Engineering an antibody Fv against a DUF3892 domain

A surface that mixes acidic and basic side chains with exposed backbone and scattered hydrophobic groups is a demanding binding site, because each polar group stripped of water needs a new partner. The target here, a DUF3892 domain-containing protein from Pseudomonadota, offered such a surface to an antibody Fv. All structures and binding outcomes below were computed predictions, not measurements.

Target sequence: MADFGITAVRYNSSKTHIDYVQVRQDLPDAFGPPRTVSRAFVADLIRMGKASFQTWTMNTSTNKWNVGAHVHVIDGEYLTTDRNSTKRDNLGNLPQF

Starting design: VH: QVQLVQSGAEVKKPGASVKVSCKGSGYTFTDYYLHWVRQAPGQRLEWIGEINPQNGYTKYNQKFKGRVTLTVDISASTAYMELSSLRSEDTAVYYCARESGDYSNSLDIWGQGTLVTVSS VL: DVVMTQSPLSLPVTPGEPASISCRSSQSLEKKGRDPEVNWYLQKPGQSPQLLIYGVSNRASGVPDRFSGSGSGTDFTLKISRVEAEDVGVYYCMQVLRKQMTFGQGTKVEIK

Here is the predicted structure of the unmutated complex.
Amino acid sequence: MADFGITAVRYNSSKTHIDYVQVRQDLPDAFGPPRTVSRAFVADLIRMGKASFQTWTMNTSTNKWNVGAHVHVIDGEYLTTDRNSTKRDNLGNLPQF
Amino acid sequence: QVQLVQSGAEVKKPGASVKVSCKGSGYTFTDYYLHWVRQAPGQRLEWIGEINPQNGYTKYNQKFKGRVTLTVDISASTAYMELSSLRSEDTAVYYCARESGDYSNSLDIWGQGTLVTVSS
Amino acid sequence: DVVMTQSPLSLPVTPGEPASISCRSSQSLEKKGRDPEVNWYLQKPGQSPQLLIYGVSNRASGVPDRFSGSGSGTDFTLKISRVEAEDVGVYYCMQVLRKQMTFGQGTKVEIK
Repeated sequence: MADFGITAVRYNSSKTHIDYVQVRQDLPDAFGPPRTVSRAFVADLIRMGKASFQTWTMNTSTNKWNVGAHVHVIDGEYLTTDRNSTKRDNLGNLPQF
Repeated sequence: QVQLVQSGAEVKKPGASVKVSCKGSGYTFTDYYLHWVRQAPGQRLEWIGEINPQNGYTKYNQKFKGRVTLTVDISASTAYMELSSLRSEDTAVYYCARESGDYSNSLDIWGQGTLVTVSS
Repeated sequence: DVVMTQSPLSLPVTPGEPASISCRSSQSLEKKGRDPEVNWYLQKPGQSPQLLIYGVSNRASGVPDRFSGSGSGTDFTLKISRVEAEDVGVYYCMQVLRKQMTFGQGTKVEIK
């Protein structure tokens, strides 16, 4: 049950890794506004044990957020929800921005 | 085979502490959040807290905050739950459980449970 | 705090008959504009709990299709279309709201 949801990704120009993510704060009775932050900064927060992140996807049938898996760090600075931690910057099928 | 194996039963006096271990095997220990859940005799299951084994990040049920500490030893693939200032009401079976990687906040693999008895 | 209330608490069943277990939350699980997060667990006699249903209606791996989950808002249901002898045990619903997991009291299903 994470502090933040990651709702979208922006890849680098070569599409080899994520440069930025869009995040929202998970508040008790509201969701925070969308913020664009660097992938590396998110990785720093996770690695330092200062914040937790899950992927969030919009369920277009209900117009509500579906909460996904916890995000963890691989190779020091990349993000993944992959269970075997082998794929860098794999956050599933999040929208791009 | 994915499994969680817990330490054996314990008998404690009121005011003491207990530390229960939970060893994961058959999967990458740091890729999955671990949860602790207890069940007192005749009572419902009660969530204690969660830990990210990758970094030691924790969240606790507010009822236990201040008395419970969750930790991990990554090199041993082992999580620990320590509960202090024990009372007779803390007599319960304590489970560790792995959070699914496919859907958040679902507990797909459970340890066998550890009976902790608190009596004078 | 969210309270989860199950009914019935005791459910004697005849093998081959359907069974239905209700779980009601004290608050809507759809507040905040999120899909509800409700899980169902079975604790067979002498065993630890096992996951049956996650995300209201999705069967966990290896769970027979006679188990189905449904619901919205405050009202959630687990159905067993044809009860088998191996289905005996205590069934728990569990919800996630405000970063807390809360279980129902359990429903003991037994063969009559």

Numbering is sequential along each chain. Binder residues are marked VH or VL, and unmarked residues belong to the target. Each variant was compared with the baseline, the best design up to that point.

1. VH D31H + VH S104W probably left the binder holding the target about as tightly, by prediction. VH H31 kept the hydrogen bond to H72 but lost S85, while VH W104 gave up hydrogen bonds to the V67 and G68 backbone and rested against N66. New packing may have offset the polar losses.

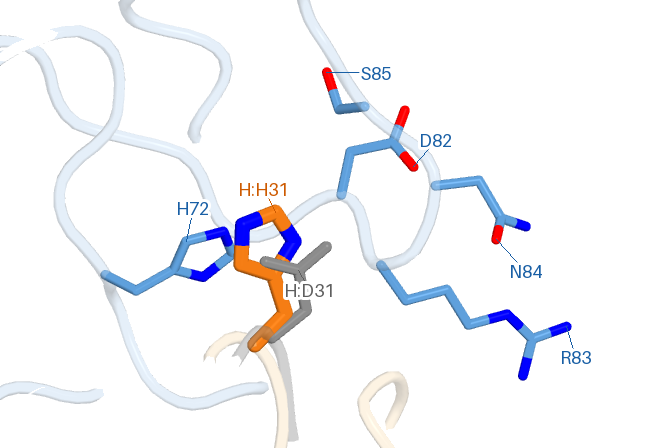
VH D31H is shown with the old side chain in gray, the new one in orange, and target residues including H72, R83 and S85 in blue. These views use one predicted model apiece and draw its polar contacts as dashes; the description keeps to bonds found in a majority of the models.

2. For the VH Y57K + VL R98N variant, predicted affinity stayed roughly level. VH K57 lost the tyrosine's hydrogen bond to D3 and its packing along G49 to S52, and VL N98 traded a D29 salt bridge for contact with P28. Gains elsewhere, including a salt bridge from VH D31 to R83, may have compensated.

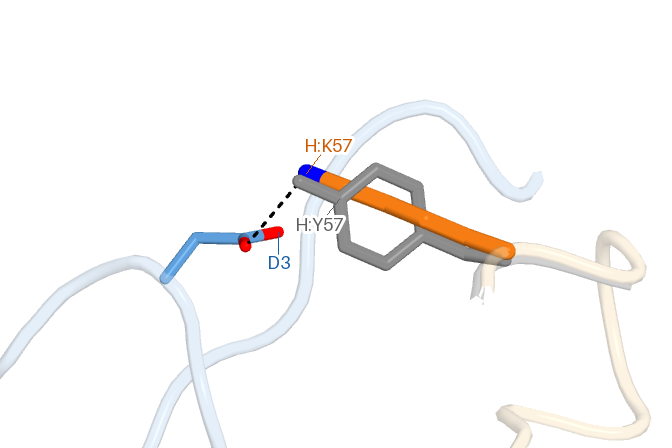
VH Y57K is shown near target D3, with the old binder laid onto the new pose.

3. Swapping in VH S104I gave a far weaker predicted binder. The serine had hydrogen-bonded to the backbone of V67 and G68, which an isoleucine side chain cannot do. Yet tryptophan had lost those bonds in variant 1 without a net penalty, and with no reliable model of this complex, the cause remained unclear.

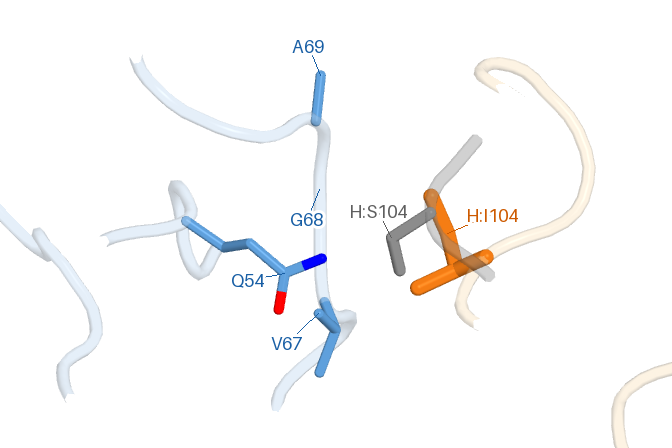
VH S104I is shown with target Q54, V67, G68 and A69.

4. VH N105F was predicted to leave the binder gripping the target far less tightly. The asparagine had hydrogen-bonded to the M1 backbone. A bulky ring with no polar group plausibly suited this spot poorly, although the variant could not be placed reliably on the target.

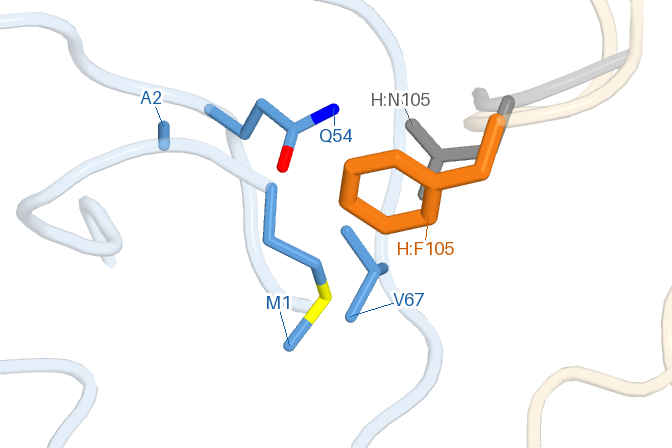
VH N105F is shown with target M1, A2, Q54 and V67.

5. For the VH N105G variant, computed affinity fell steeply. Again no dependable binding geometry emerged. Since removing the side chain was also harmful, bulk alone seemed an unlikely explanation, and the missing amide a likelier one.

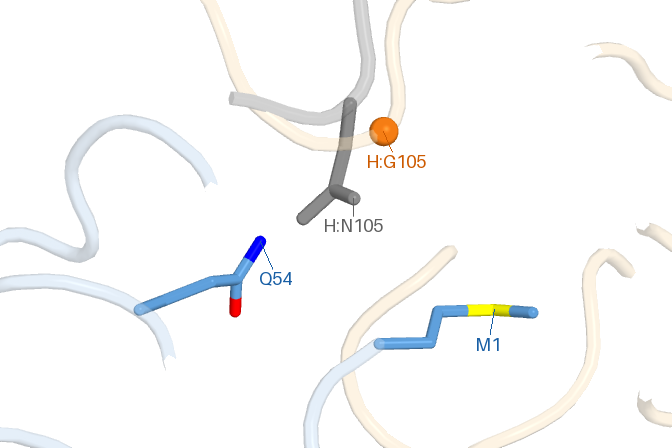
VH N105G is shown with target M1 and Q54.

6. With VH N52D swapped in, the design became a stronger predicted binder and the new baseline. The asparagine had made no lasting contact, and the aspartate only grazed H72. Nearby, VH Y33 now packed against H72 and VH Y57 hydrogen-bonded to S52, while VH D31 released S85. The benefit may therefore have come indirectly, through neighboring residues.

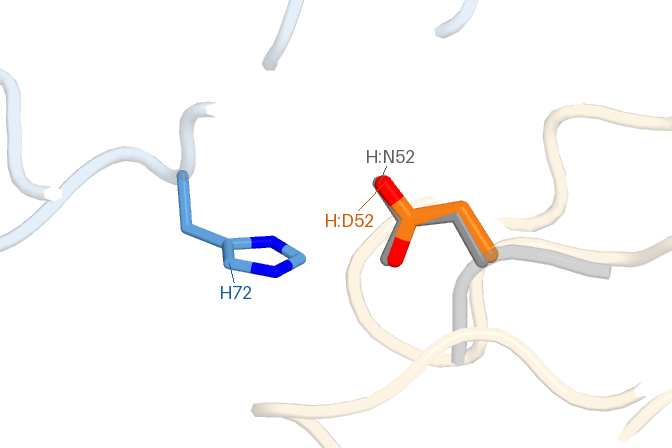
VH N52D is shown with target H72.

7. VH N105M probably left the modelled binder holding the target less tightly. Methionine still lay against M1, but lost the hydrogen bonds that asparagine made in this baseline to the M1 backbone and target Q54. Packing alone apparently could not replace the amide.

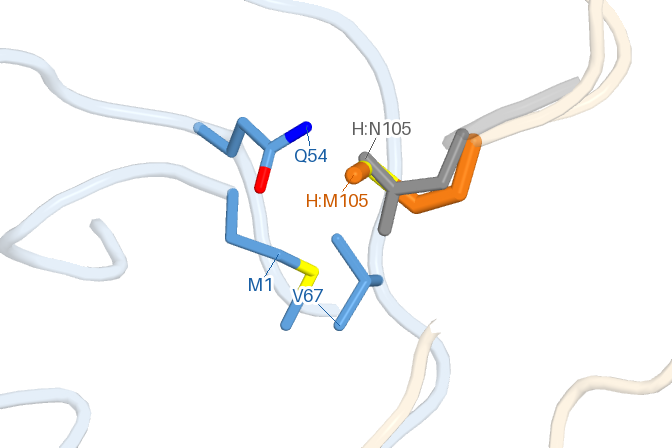
VH N105M is shown with target M1, Q54 and V67.

8. For the VH Y57K + VH N105G variant, predicted affinity dropped sharply. The substitutions removed the ring lying along G49 to S52 and the amide serving M1 and target Q54, and no trustworthy structure resulted. Variants 2 and 5 made the glycine the likelier cause.

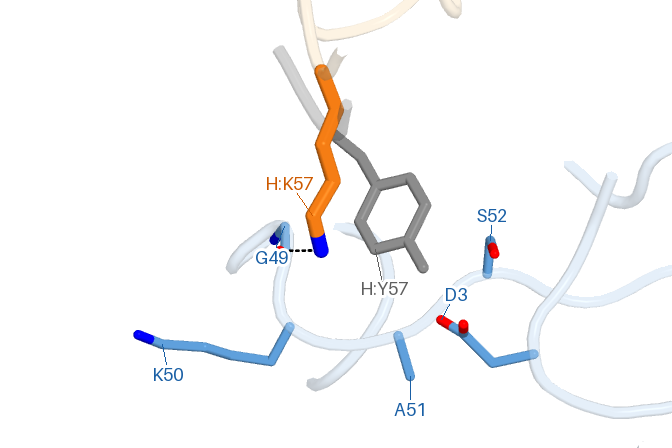
VH Y57K is shown with target D3 and G49 to S52.

9. Introducing VH Y57F + VH G101L + VH S104R produced a much weaker predicted binder. Without the hydroxyl, VH F57 lost hydrogen bonds to D3 and S52. VH L101 packed against R83 where the glycine backbone had hydrogen-bonded, and VH R104 touched N66 and V67 without the serine's bond to the V67 backbone. Lost hydrogen bonding may have been responsible, but no substitution could be singled out.

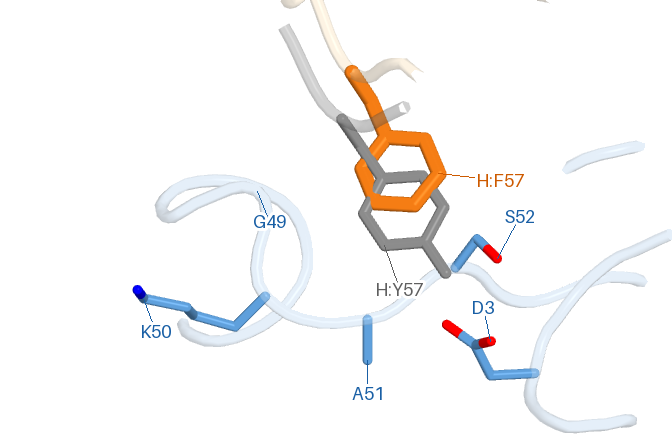
VH Y57F is shown with target D3 and G49 to S52.

10. VH D31S + VH Y32H + VH N55S was predicted to tighten binding, and all three substitutions joined the baseline. The backbone hydrogen bond from VH position 31 moved from H72 to R83, and VH H32 lay against R83 as tyrosine had. VH S55 lost the asparagine's bond to the I46 backbone, while VH S104 gained one to the G68 backbone. These small exchanges did not clearly explain the gain.

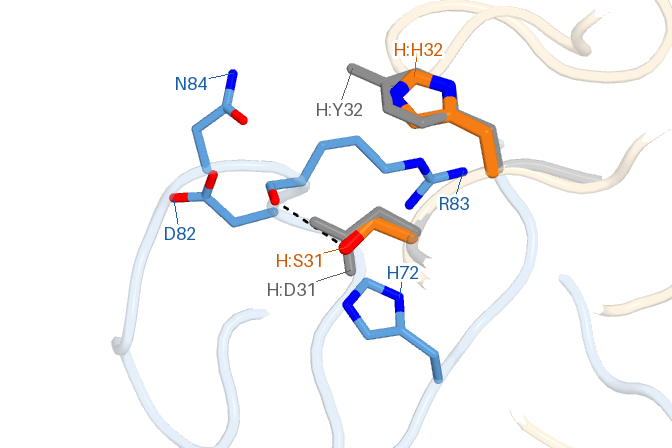
VH D31S + VH Y32H is shown with target H72, D82, R83 and N84.

11. For the VH S55N + VL E30D + VL E37Q variant, computed affinity held about level, and the baseline stood. VH N55 recovered its bond to the I46 backbone, VL D30 kept the salt bridge to K64, and VL Q37 met V67 as glutamate had. The restored hydrogen bond brought no evident benefit in this combination.

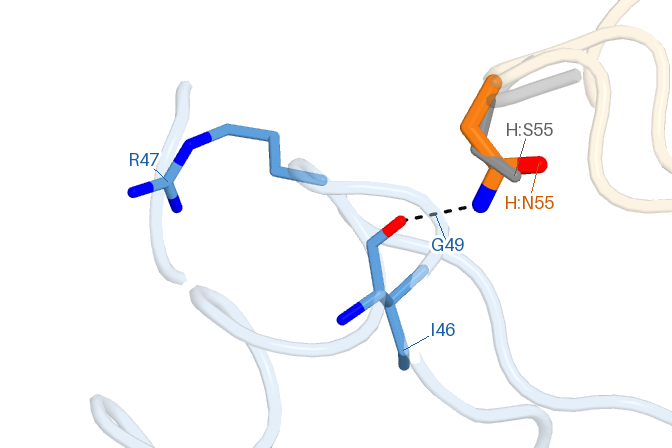
VH S55N is shown with target I46, R47 and G49.

12. Swapping in VL E30D + VL G33E made a stronger predicted binder, which became the baseline. VL E33 kept glycine's backbone pairing with W65 and added a salt bridge to R24, a hydrogen bond to the F31 backbone and packing against F31. VL D30 lost the K64 salt bridge, and VL K32 lost its bridge to D26. The new glutamate seemed the likelier source of the gain, though it was not tested alone.

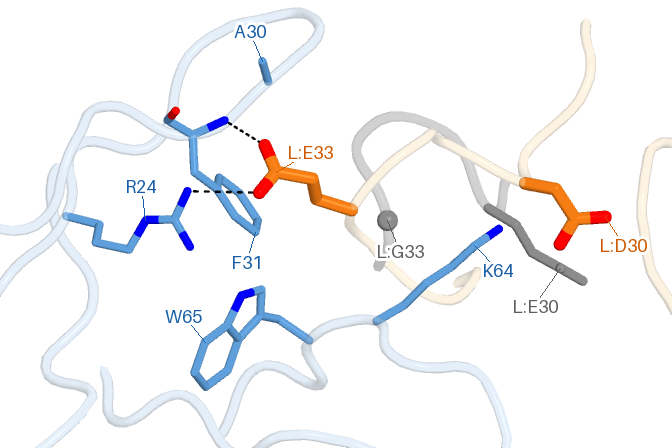
VL E30D + VL G33E is shown with target R24, F31, K64 and W65.

13. VL E33F + VL D35Y probably loosened the binder's modelled grip. VL F33 lay along D29 to F31 but lost the R24 salt bridge and the bond to the F31 backbone. VL Y35 retained hydrogen bonds to N59 and T62, though not N66. The extra aromatic packing apparently did not repay the polar losses.

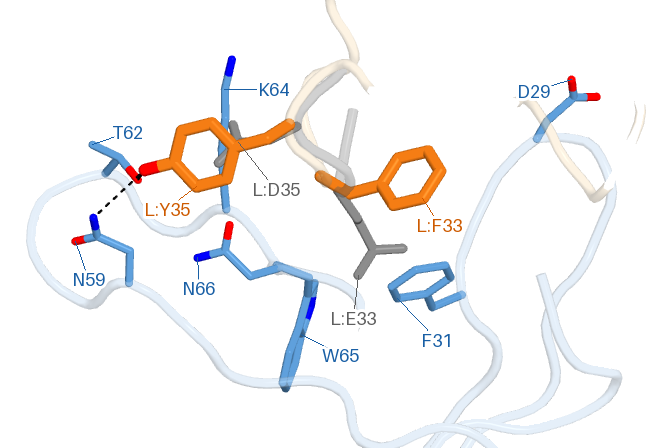
VL E33F + VL D35Y is shown with target D29, F31, N59, T62 and N66.

14. For the VH Y33Q + VH E50K + VL D35T variant, predicted affinity fell far below the baseline. VL T35 no longer reached N59, T62 or K64. VH Q33 lost the ring's contact with H72 and hydrogen-bonded to H70, which VH E99 released. VH K50 gained a bond to the M1 backbone but reversed a charge beside the target's amino terminus. Any of these changes could have contributed.

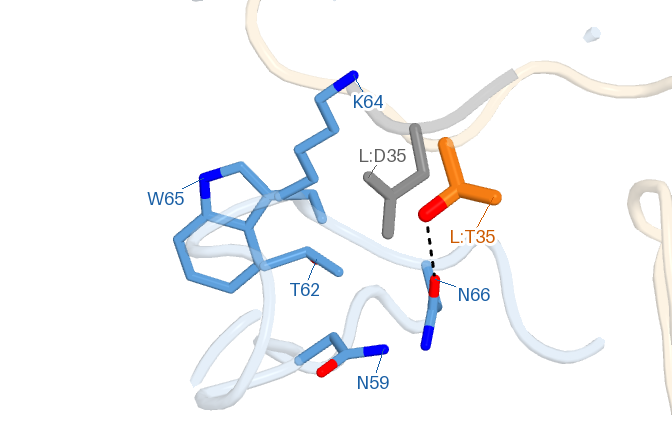
VL D35T is shown with target N59, T62 and K64 to N66.

15. Placed in the current baseline, VH N105G gave a weaker predicted binder, though the loss was smaller than in variant 5. Glycine made no persistent contact where asparagine had engaged M1 and target Q54, and VH S104 lost its bond to the V67 backbone. This again suggested a need for the amide.

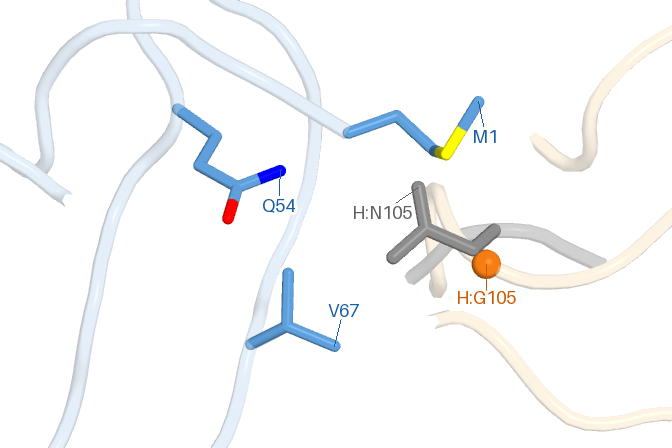
VH N105G is shown with target M1, Q54 and V67.

16. VH S55N + VL E33G was predicted to leave the target bound far less tightly. VL G33 kept only the backbone pairing with W65, losing R24 and F31, while VH N55 regained its bond to the I46 backbone. Because VH S55N had been tolerated in variant 11, removal of the glutamate was the more probable cause.

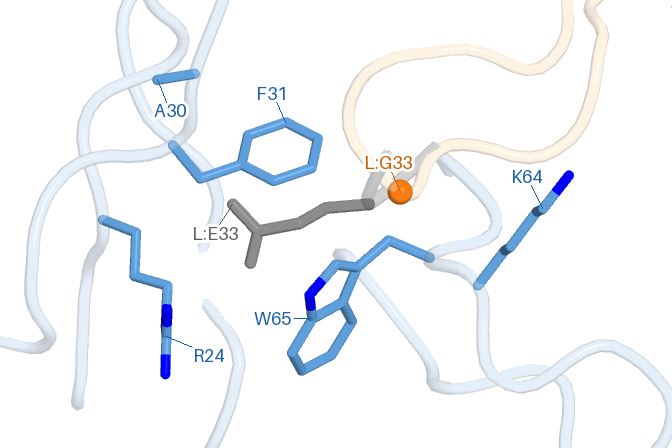
VL E33G is shown with target R24, F31 and W65.

17. For the VH Y33E + VL E33D + VL V96I variant, computed affinity fell. VL D33 kept the charge and the bond to the F31 backbone but lost the R24 salt bridge, plausibly because aspartate is one methylene shorter. VH E33 lost contact with H72, and VL I96 touched M1 as valine had. Their separate effects could not be resolved.

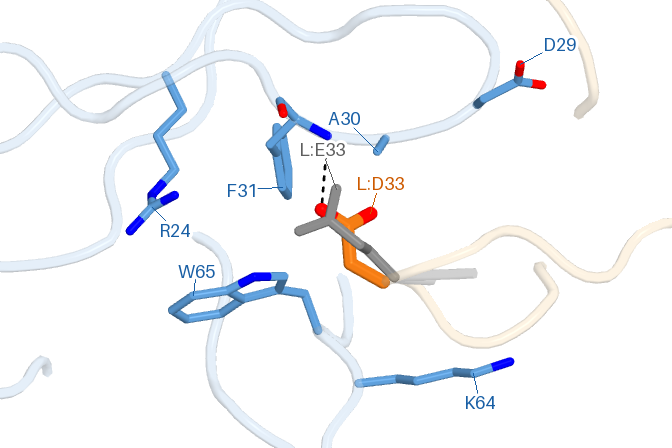
VL E33D is shown with target R24, A30, F31 and W65.

18. With VL E37Q swapped in, the design was predicted to bind much like the baseline, which was retained. Glutamine rested against V67, which glutamate had only brushed, while VL D35 lost its bond to N66. As in variant 11, the charge at VL position 37 seemed dispensable.

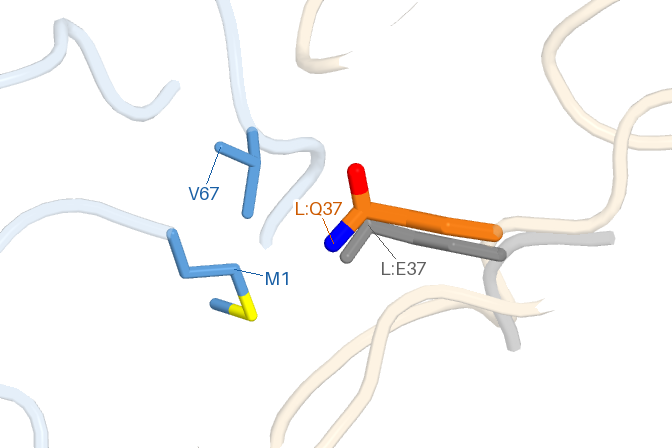
VL E37Q is shown with target M1 and V67.

The best design was variant 12, carrying VH D31S + VH Y32H + VH N52D + VH N55S + VL E30D + VL G33E. Its interface was modelled with confidence, and it was predicted to bind far more tightly than the starting design.

Final design: VH: QVQLVQSGAEVKKPGASVKVSCKGSGYTFTSHYLHWVRQAPGQRLEWIGEIDPQSGYTKYNQKFKGRVTLTVDISASTAYMELSSLRSEDTAVYYCARESGDYSNSLDIWGQGTLVTVSS VL: DVVMTQSPLSLPVTPGEPASISCRSSQSLDKKERDPEVNWYLQKPGQSPQLLIYGVSNRASGVPDRFSGSGSGTDFTLKISRVEAEDVGVYYCMQVLRKQMTFGQGTKVEIK

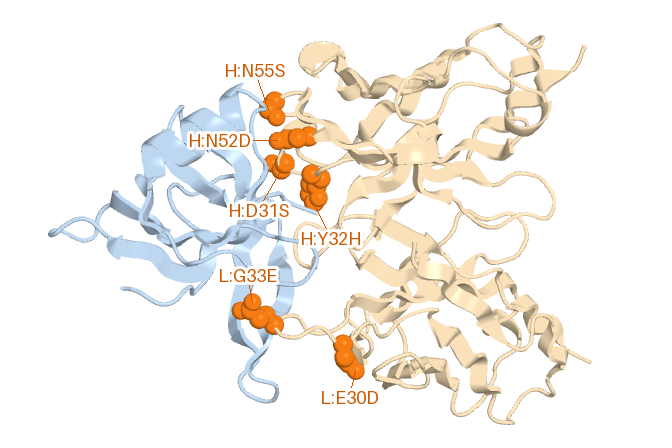
The whole final complex is shown with the target in pale blue, the binder in pale orange, and side chains that differ from the start as orange spheres.

Overall, the predictions favored polar side chains of suitable reach. The clearest case was the amide of VH N105, between M1 and target Q54. Evidence from combined substitutions pointed to a long acid at VL 33 for R24 and F31, aspartate at VL 35 for N59, T62 and N66, and an aromatic ring at VH 33 against H70 and H72. Single substitutions favored aspartate over asparagine at VH 52, and serine over isoleucine at VH 104.

Around these positions, VH W47, VL V96 and VL M101 gave M1 hydrophobic cover, and VH Y57 lay along G49 to S52. Salt bridges joined VH K59 and VL K99 to D3, VL R34 to D26, VL R98 to D29, and VH D102 to R83, although most of these supporting residues were never varied. The predictions argued against glycine or hydrophobic residues at VH 105 and isoleucine at VH 104 and, less directly, against shortening or removing the acid at VL 33 or replacing the one at VL 35.